# Mutating a nanobody against an FeS cluster biogenesis protein

Our target was an FeS cluster biogenesis domain-containing protein from Paenibacillus: MQITLDQAAKEMISRQLGDQEGQLRLVYDTEGCGCYGITVLHIVNKPQPHDEKLLNDDFPFWVDPQHAVFYEDQLTLKGEPVTRSFKLSGQSQSYNLNMRLEDQR

Our starting binder was this nanobody: DVQLVESGGGVVQPGGSLRLSCVASGYTGSIDYAGWYRQAPGKEREKVAHIFADGGTGYADSAKGRFTISRDESKNTVYLQMNSLRPEDTAAYYCRARFFGSYRLYWGQGTLVTVSS

This is the structural model for those sequences.
Amino acid sequence: MQITLDQAAKEMISRQLGDQEGQLRLVYDTEGCGCYGITVLHIVNKPQPHDEKLLNDDFPFWVDPQHAVFYEDQLTLKGEPVTRSFKLSGQSQSYNLNMRLEDQR
Amino acid sequence: DVQLVESGGGVVQPGGSLRLSCVASGYTGSIDYAGWYRQAPGKEREKVAHIFADGGTGYADSAKGRFTISRDESKNTVYLQMNSLRPEDTAAYYCRARFFGSYRLYWGQGTLVTVSS
């Protein structure tokens, strides 16, 4: 399973990291969204013990393997600087068109 | 493997200029973040300037208008141009950087800047 970032996404994540270390975690959150979960992107100090790494050349990305079954094998993360949000999609569907980056460090 | 090496420090008179360089060696990715920091005797280390991959910069109040951070992507080098130097700029200057493909922030060994008559 891999995730590919456009230039805007790389720059937006870089800016949020600032001068601190951090890693990315793709989170499927079922709390606060009613009957369906929503995908969000977290910055964390370290992954959860059971997390699996997503292939990416820019940042360390992680996902809970129990939630990884919800996604296609090849993901694209596009940044939208004007709205400070991201679009997460695969080859056949979109998972979140207005995804937030939440700093959980 | 990855090392940051600063150079360009020295002794200069008040009002003088210096250009510091920070060269990454053992490097396998492009610079995500770089910053210059300084530590004067008896004081805590403080950020002086930073630059991101998109070219965005920021400066400490004490450096604004006198110092300029820049980078040369082709040489994997970060610079600090210091103009109108003052005795209070006397410090060890350190480079710090993060690279795409890594989560680690690296420190250089430092270069001394002395501003004195």
């Amino acid at each position: 399973m891999q995730i590919t970032l456009d230039q805007a996404a790389k720059e937006m994540i870089s800016r949020q990291l600032g001068d601190q270390e951090g890693q990315l975690r793709l989170v499927y959150d079922t709390e606060g969204c009613g009957c369906y979960g929503i995908t969000v992107l977290h910055i964390v100090n370290k992954p959860q013990p059971h997390d699996e790494k997503l292939l990416n050349d820019d940042f360390p990305f992680w996902v809970d393997p129990q939630h990884a079954v919800f996604y296609e094998d090849q993901l694209t993360l596009k940044g939208e600087p004007v709205t400070r949000s991201f679009k997460l999609s695969g080859q056949s569907q979109s998972y979140n068109l207005n995804m937030r980056l939440e700093d959980q460090r | 493997d990855v090392q940051l090496v600063e150079s360009g420090g020295g002794v200069v008179q008040p009002g003088g200029s210096l250009r510091l360089s920070c060269v990454a060696s053992g490097y396998t990715g492009s610079i995500d973040y770089a910053g210059w920091y300084r530590q004067a005797p008896g004081k805590e280390r403080e950020k002086v300037a930073h630059i991101f991959a998109d070219g965005g910069t920021g400066y400490a109040d004490s450096a604004k208008g006198r110092f300029t951070i820049s980078r040369d992507e082709s040489k994997n080098t970060v610079y600090l141009q210091m103009n109108s130097l003052r005795p209070e700029d006397t410090a060890a200057y350190y480079c710090r950087a993060r690279f795409f493909g890594s989560y680690r922030l690296y420190w250089g060994q430092g270069t001394l800047v002395t501003v004195s008559s």

The site on the target spanned a helix carrying K10, E11, S14, R15 and L17, the loop from G18 to G22, strand residue Q23, and another loop from D57 to P60. Numbering runs sequentially along each chain, without an antibody scheme, and every mutation was in the binder.

Nothing here was measured: the structures and binding effects are a model's predictions, presumably sensible estimates.

## Trial 1: Y103P

We begin in CDR3, where Y103 rested against the target's Q23 and P60. With proline there, the design came out ahead of the start in the prediction and became the running best. P103 kept those contacts and added a backbone-to-backbone hydrogen bond with the target's G22. Proline restricts the backbone, so it may have held the loop in a shape suited to that bond.

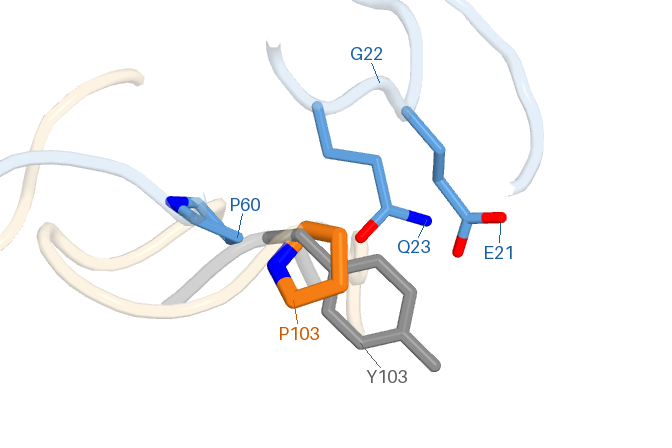
Y103P beside target E21, G22, Q23 and P60, with the old side chain gray, the new one orange and target residues blue. Dashes in these pictures mark polar contacts in a single prediction; only those that persist from model to model count as bonds in the text.

## Trial 2: L105G

Nearby in CDR3, L105 lay against the target's Q20 and E21, its backbone hydrogen-bonded to E21. The predicted effect of glycine was negative. The backbone bond survived but the packing vanished, suggesting that the side chain itself mattered.

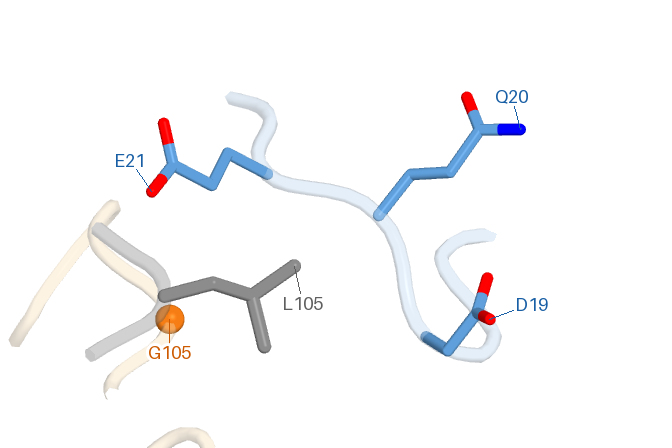
L105G with target D19, Q20 and E21.

## Trial 3: D54I + P103T + L105F

This trial changed P103 and L105 along with CDR2's D54, which formed a salt bridge with the target's R15 while sitting near its like-charged E11. The variant scored far below the running best. I54 touched E11 without the bridge, T103 lost G22 and Q23, and F105 covered the target's D19 through E21. The blame could not be divided from this trial alone.

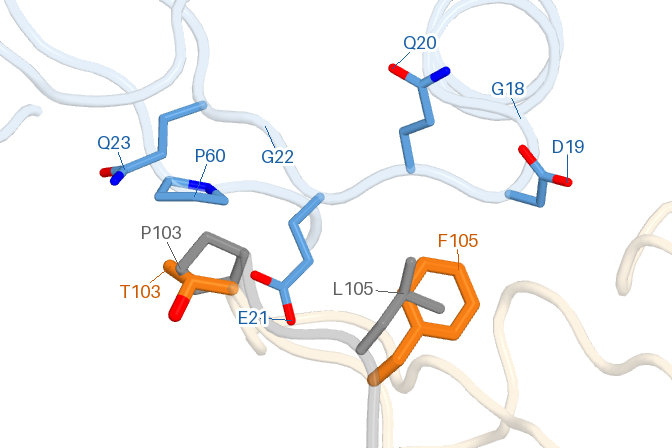
L105F and P103T with target G18 through Q23 and P60.

## Trial 4: F52L

F52, in CDR2, spread across the target's S14, R15 and G18. The leucine version was predicted to bind worse. L52 reached only R15, so a broad, flat ring probably covered the end of this helix better.

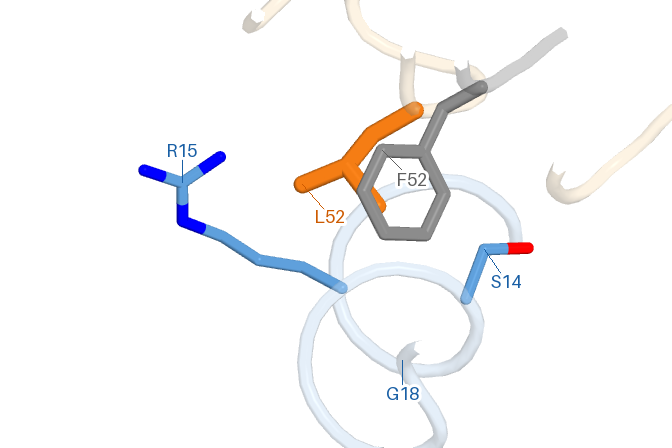
F52L with target S14, R15 and G18.

## Trial 5: L105N

Next, asparagine replaced the leucine lying along the target's Q20 and E21. It fell far behind in the prediction. N105 hydrogen-bonded to the target's D19 backbone and held E21, but lost Q20. As with glycine, the binder's K47 also lost its salt bridge to D19, although this time its R96 formed one. New polar contacts apparently could not replace nonpolar packing.

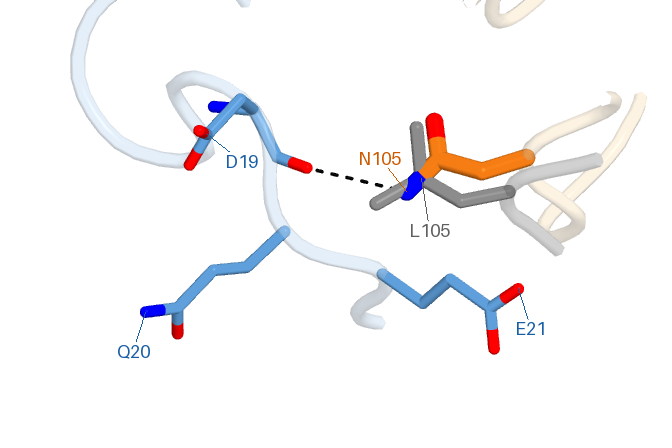
L105N with target D19, Q20 and E21.

## Trial 6: R98K

CDR3's R98 hydrogen-bonded to the target's backbone at S14, G18 and Q20, and leaned on its L17. Lysine was expected to hurt badly. K98 retained G18 and Q20 but lost S14 and L17. Since the charge was unchanged, arginine's longer reach and flat, hydrogen-donating tip were the likely difference.

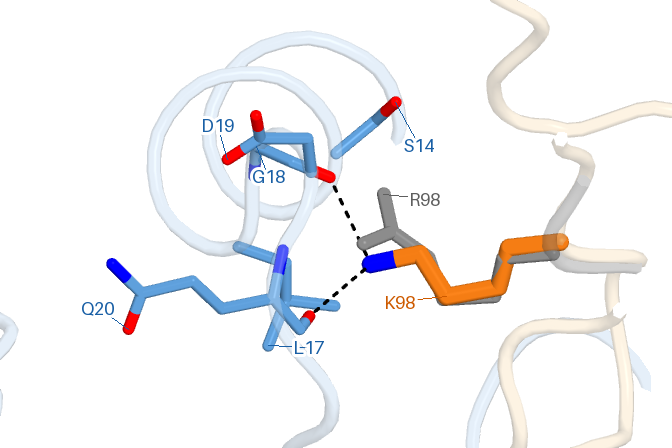
R98K with target S14 and L17 through Q20.

## Trial 7: G56V

G56, in CDR2, only grazed the target's R15. Valine scored above the running best and was carried forward. V56 nestled against R15, plausibly because arginine's long stem offers a nonpolar surface that glycine had left unused.

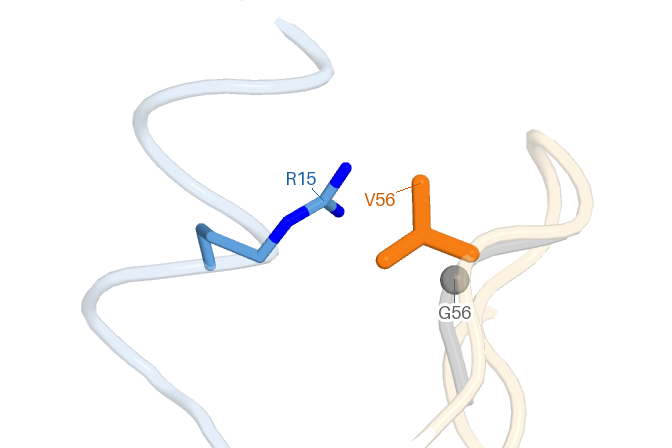
G56V with target R15.

## Trial 8: R98L + F100I + G101Y

Here R98, with its bonds to the target's backbone, changed alongside two CDR3 neighbors. F100 had contacted the target's K10, D58 and F59, and G101 had bonded backbone to backbone with D58. The predicted effect was strongly negative. The model could not place this binder reliably, leaving no new contacts to interpret. Leucine's inability to make arginine's hydrogen bonds was one possible cause.

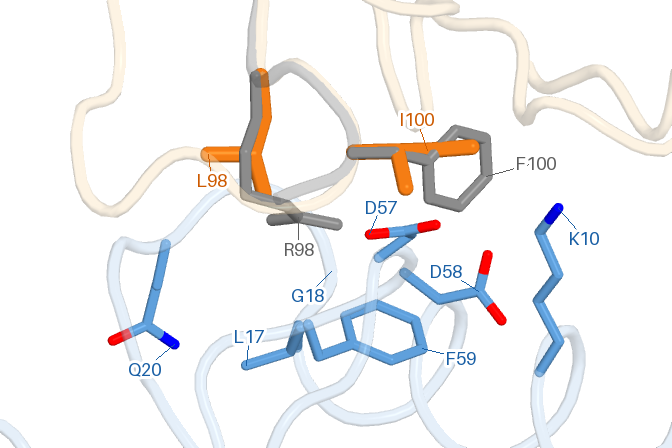
R98L and F100I, laid onto the earlier design's pose, with target K10, L17, G18, Q20 and D57 through F59.

## Trial 9: P103T

Now threonine alone replaced the proline that met the target's G22, Q23 and P60. The design was predicted to bind much worse. T103 still touched Q23 and P60, but the G22 bond disappeared, consistent with proline shaping the loop. This mutation might therefore have accounted for much of trial 3's decline.

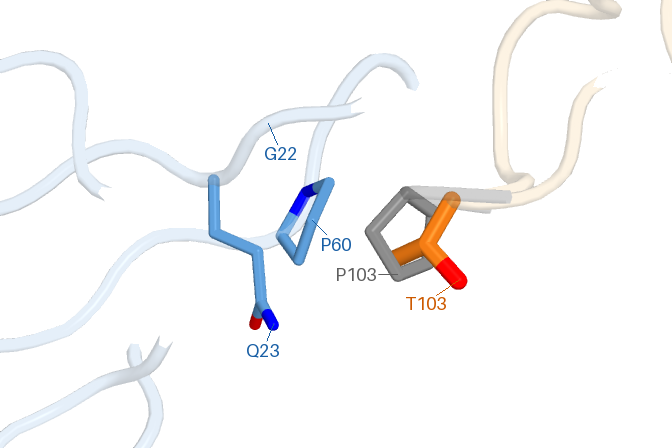
P103T with target G22, Q23 and P60.

## Trial 10: D32S + F52Y + P103F

D32, in CDR1, hydrogen-bonded to the target's S14. It changed together with F52 on the target's helix and P103 beside its G22. The combination came out far behind in the prediction. S32 hardly reached S14, Y52 kept phenylalanine's contacts, and F103 lacked the G22 bond. Either lost bond could have contributed.

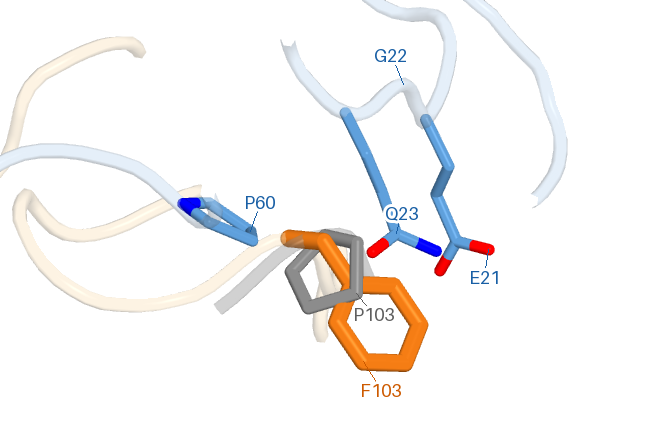
P103F with target E21, G22, Q23 and P60.

## Trial 11: P103Y

This trial put the original tyrosine in place of the proline bonded to the target's G22. It scored below the running best. Y103 touched the target's Q23 and P60 without that bond, mirroring trial 1. The contacts did not explain why tyrosine cost less than threonine.

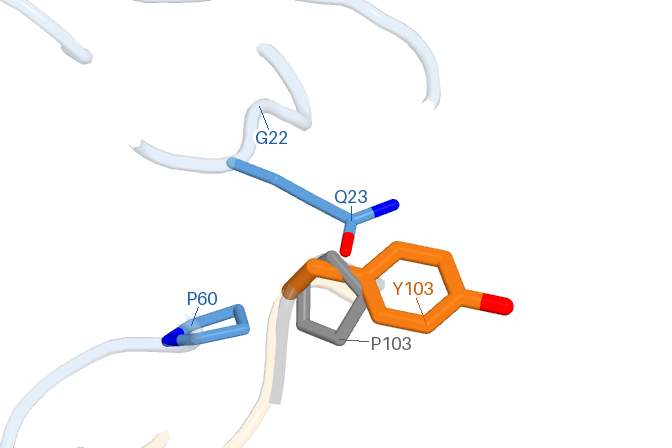
P103Y with target G22, Q23 and P60.

## Trial 12: Y33V

CDR1's Y33 sat against the target's G18 and D19. Valine left predicted binding about level, and tyrosine stayed. V33 touched only D19, while the binder's Y37 and R96 gained hydrogen bonds to that residue. The ring's contact with G18 seemed dispensable.

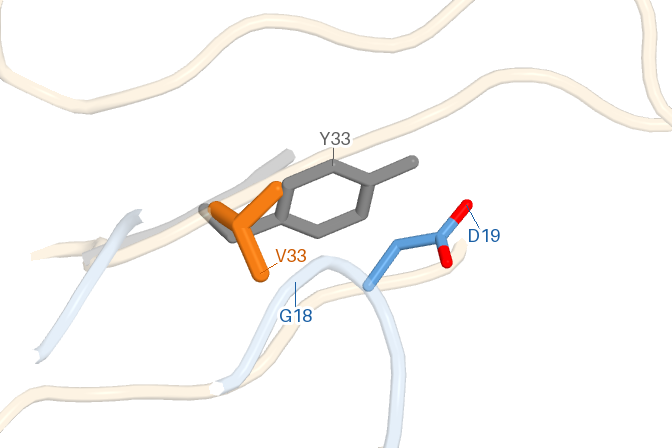
Y33V with target G18 and D19.

## Trial 13: F52Y + P103Y + R104K

Tyrosines replaced F52 on the target's helix and P103 at its G22, while lysine replaced CDR3's R104, which formed a salt bridge with the target's E21. Together they were expected to hurt severely. Y52 preserved its contacts, Y103 lost the G22 bond, and K104 scarcely met E21. P103Y alone had cost less, so one or both companions probably added to the damage.

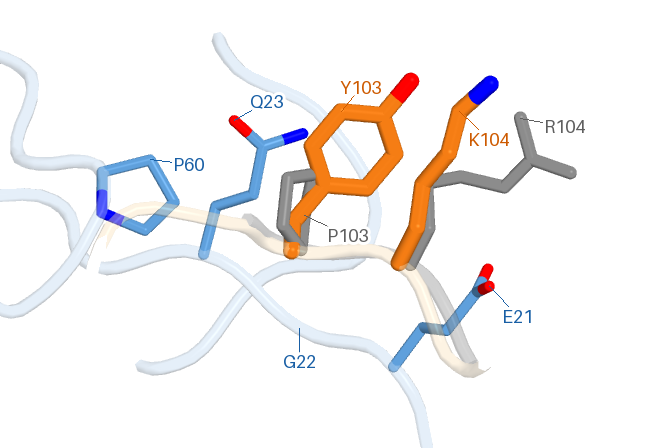
P103Y and R104K with target E21, G22, Q23 and P60.

## Trial 14: F100M

F100's ring contacted the target's K10, D58 and F59. With methionine, the predicted effect was negative. M100 touched only D58, and the binder's R98 lost its bond to the target's S14. A flexible chain seemed a poor substitute for a ring spanning helix and loop.

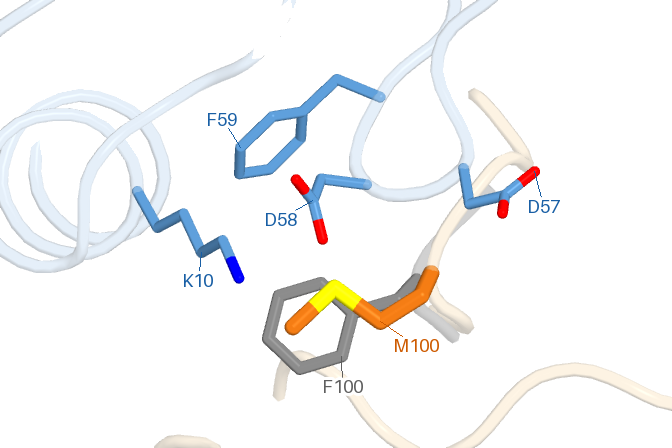
F100M with target K10, D57, D58 and F59.

## Trial 15: D32L + Y33S + R98Y

These mutations replaced D32, bonded to the target's S14; Y33, against its G18 and D19; and R98, bonded to the backbone there. The variant was predicted to bind far worse. No dependable arrangement of the complex emerged. Given trial 6, losing arginine was a reasonable suspect, though it was not isolated here.

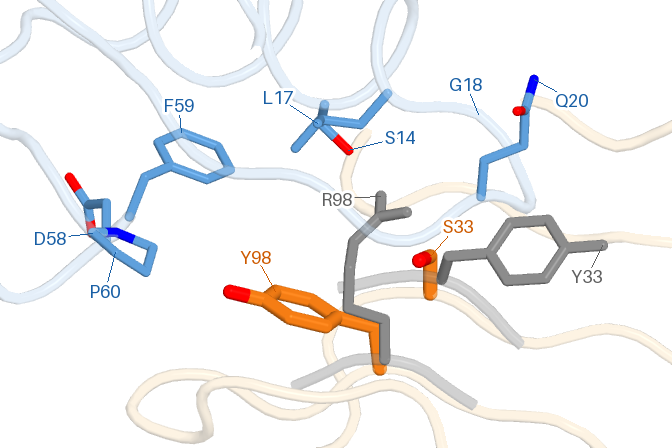
R98Y and Y33S, laid onto the earlier design's pose, with target S14, L17, G18, Q20 and D58 through P60.

## Trial 16: A53F + R104L + L105V

CDR2's A53 had no consistent target contact, R104 paired with the target's E21, and L105 lay along its D19 through E21. The trio came out ahead in the prediction and was kept. F53 settled against the target's K10, E11 and S14. L104 gave up the salt bridge, while V105 retained Q20, E21 and the backbone bond. On the target's D19, hydrogen bonds from the binder's Y37 and R96 replaced its K47 bridge. New helix coverage may have outweighed the losses, but no mutation could be credited individually.

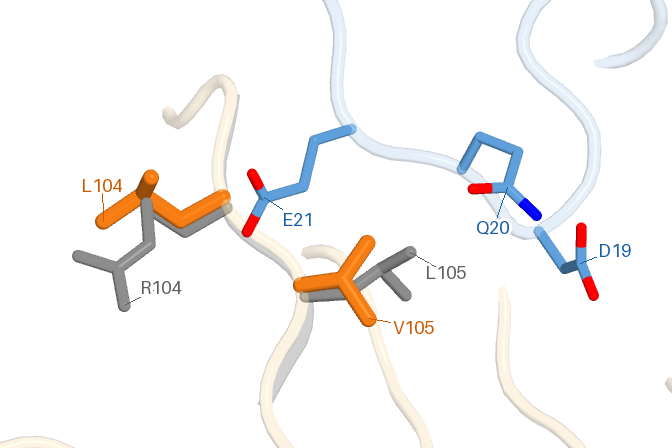
L105V and R104L with target D19, Q20 and E21.

## The final design

The overall best carried A53F + G56V + Y103P + R104L + L105V and was predicted to bind far better than the start, with a confidently modelled interface: DVQLVESGGGVVQPGGSLRLSCVASGYTGSIDYAGWYRQAPGKEREKVAHIFFDGVTGYADSAKGRFTISRDESKNTVYLQMNSLRPEDTAAYYCRARFFGSPLVYWGQGTLVTVSS

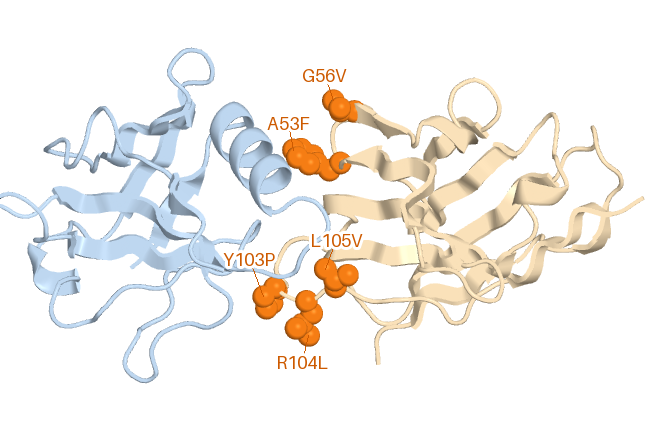
The final complex, target pale blue and binder pale orange, with side chains that differ from the start as orange spheres.

## What this target wanted

So what did the predictions favor? In CDR3, they favored arginine at 98 to engage the target's backbone, phenylalanine at 100 across its K10, D58 and F59, and proline at 103 beside its G22. Position 105 appeared to suit a branched, nonpolar side chain against the target's Q20 and E21.

Along the target's helix, they favored phenylalanine at binder position 52 and valine at 56, both touching R15. Phenylalanine at 53 was supported only in combination. The binder's D32, D54 and G101 kept polar contacts but were never changed alone, while position 33 tolerated valine and the salt bridge at 104 was not essential.

The changes to avoid, by these predictions, were replacing R98 even with lysine, giving up P103, trading the rings at 52 or 100 for leucine or methionine respectively, and putting glycine or asparagine at 105.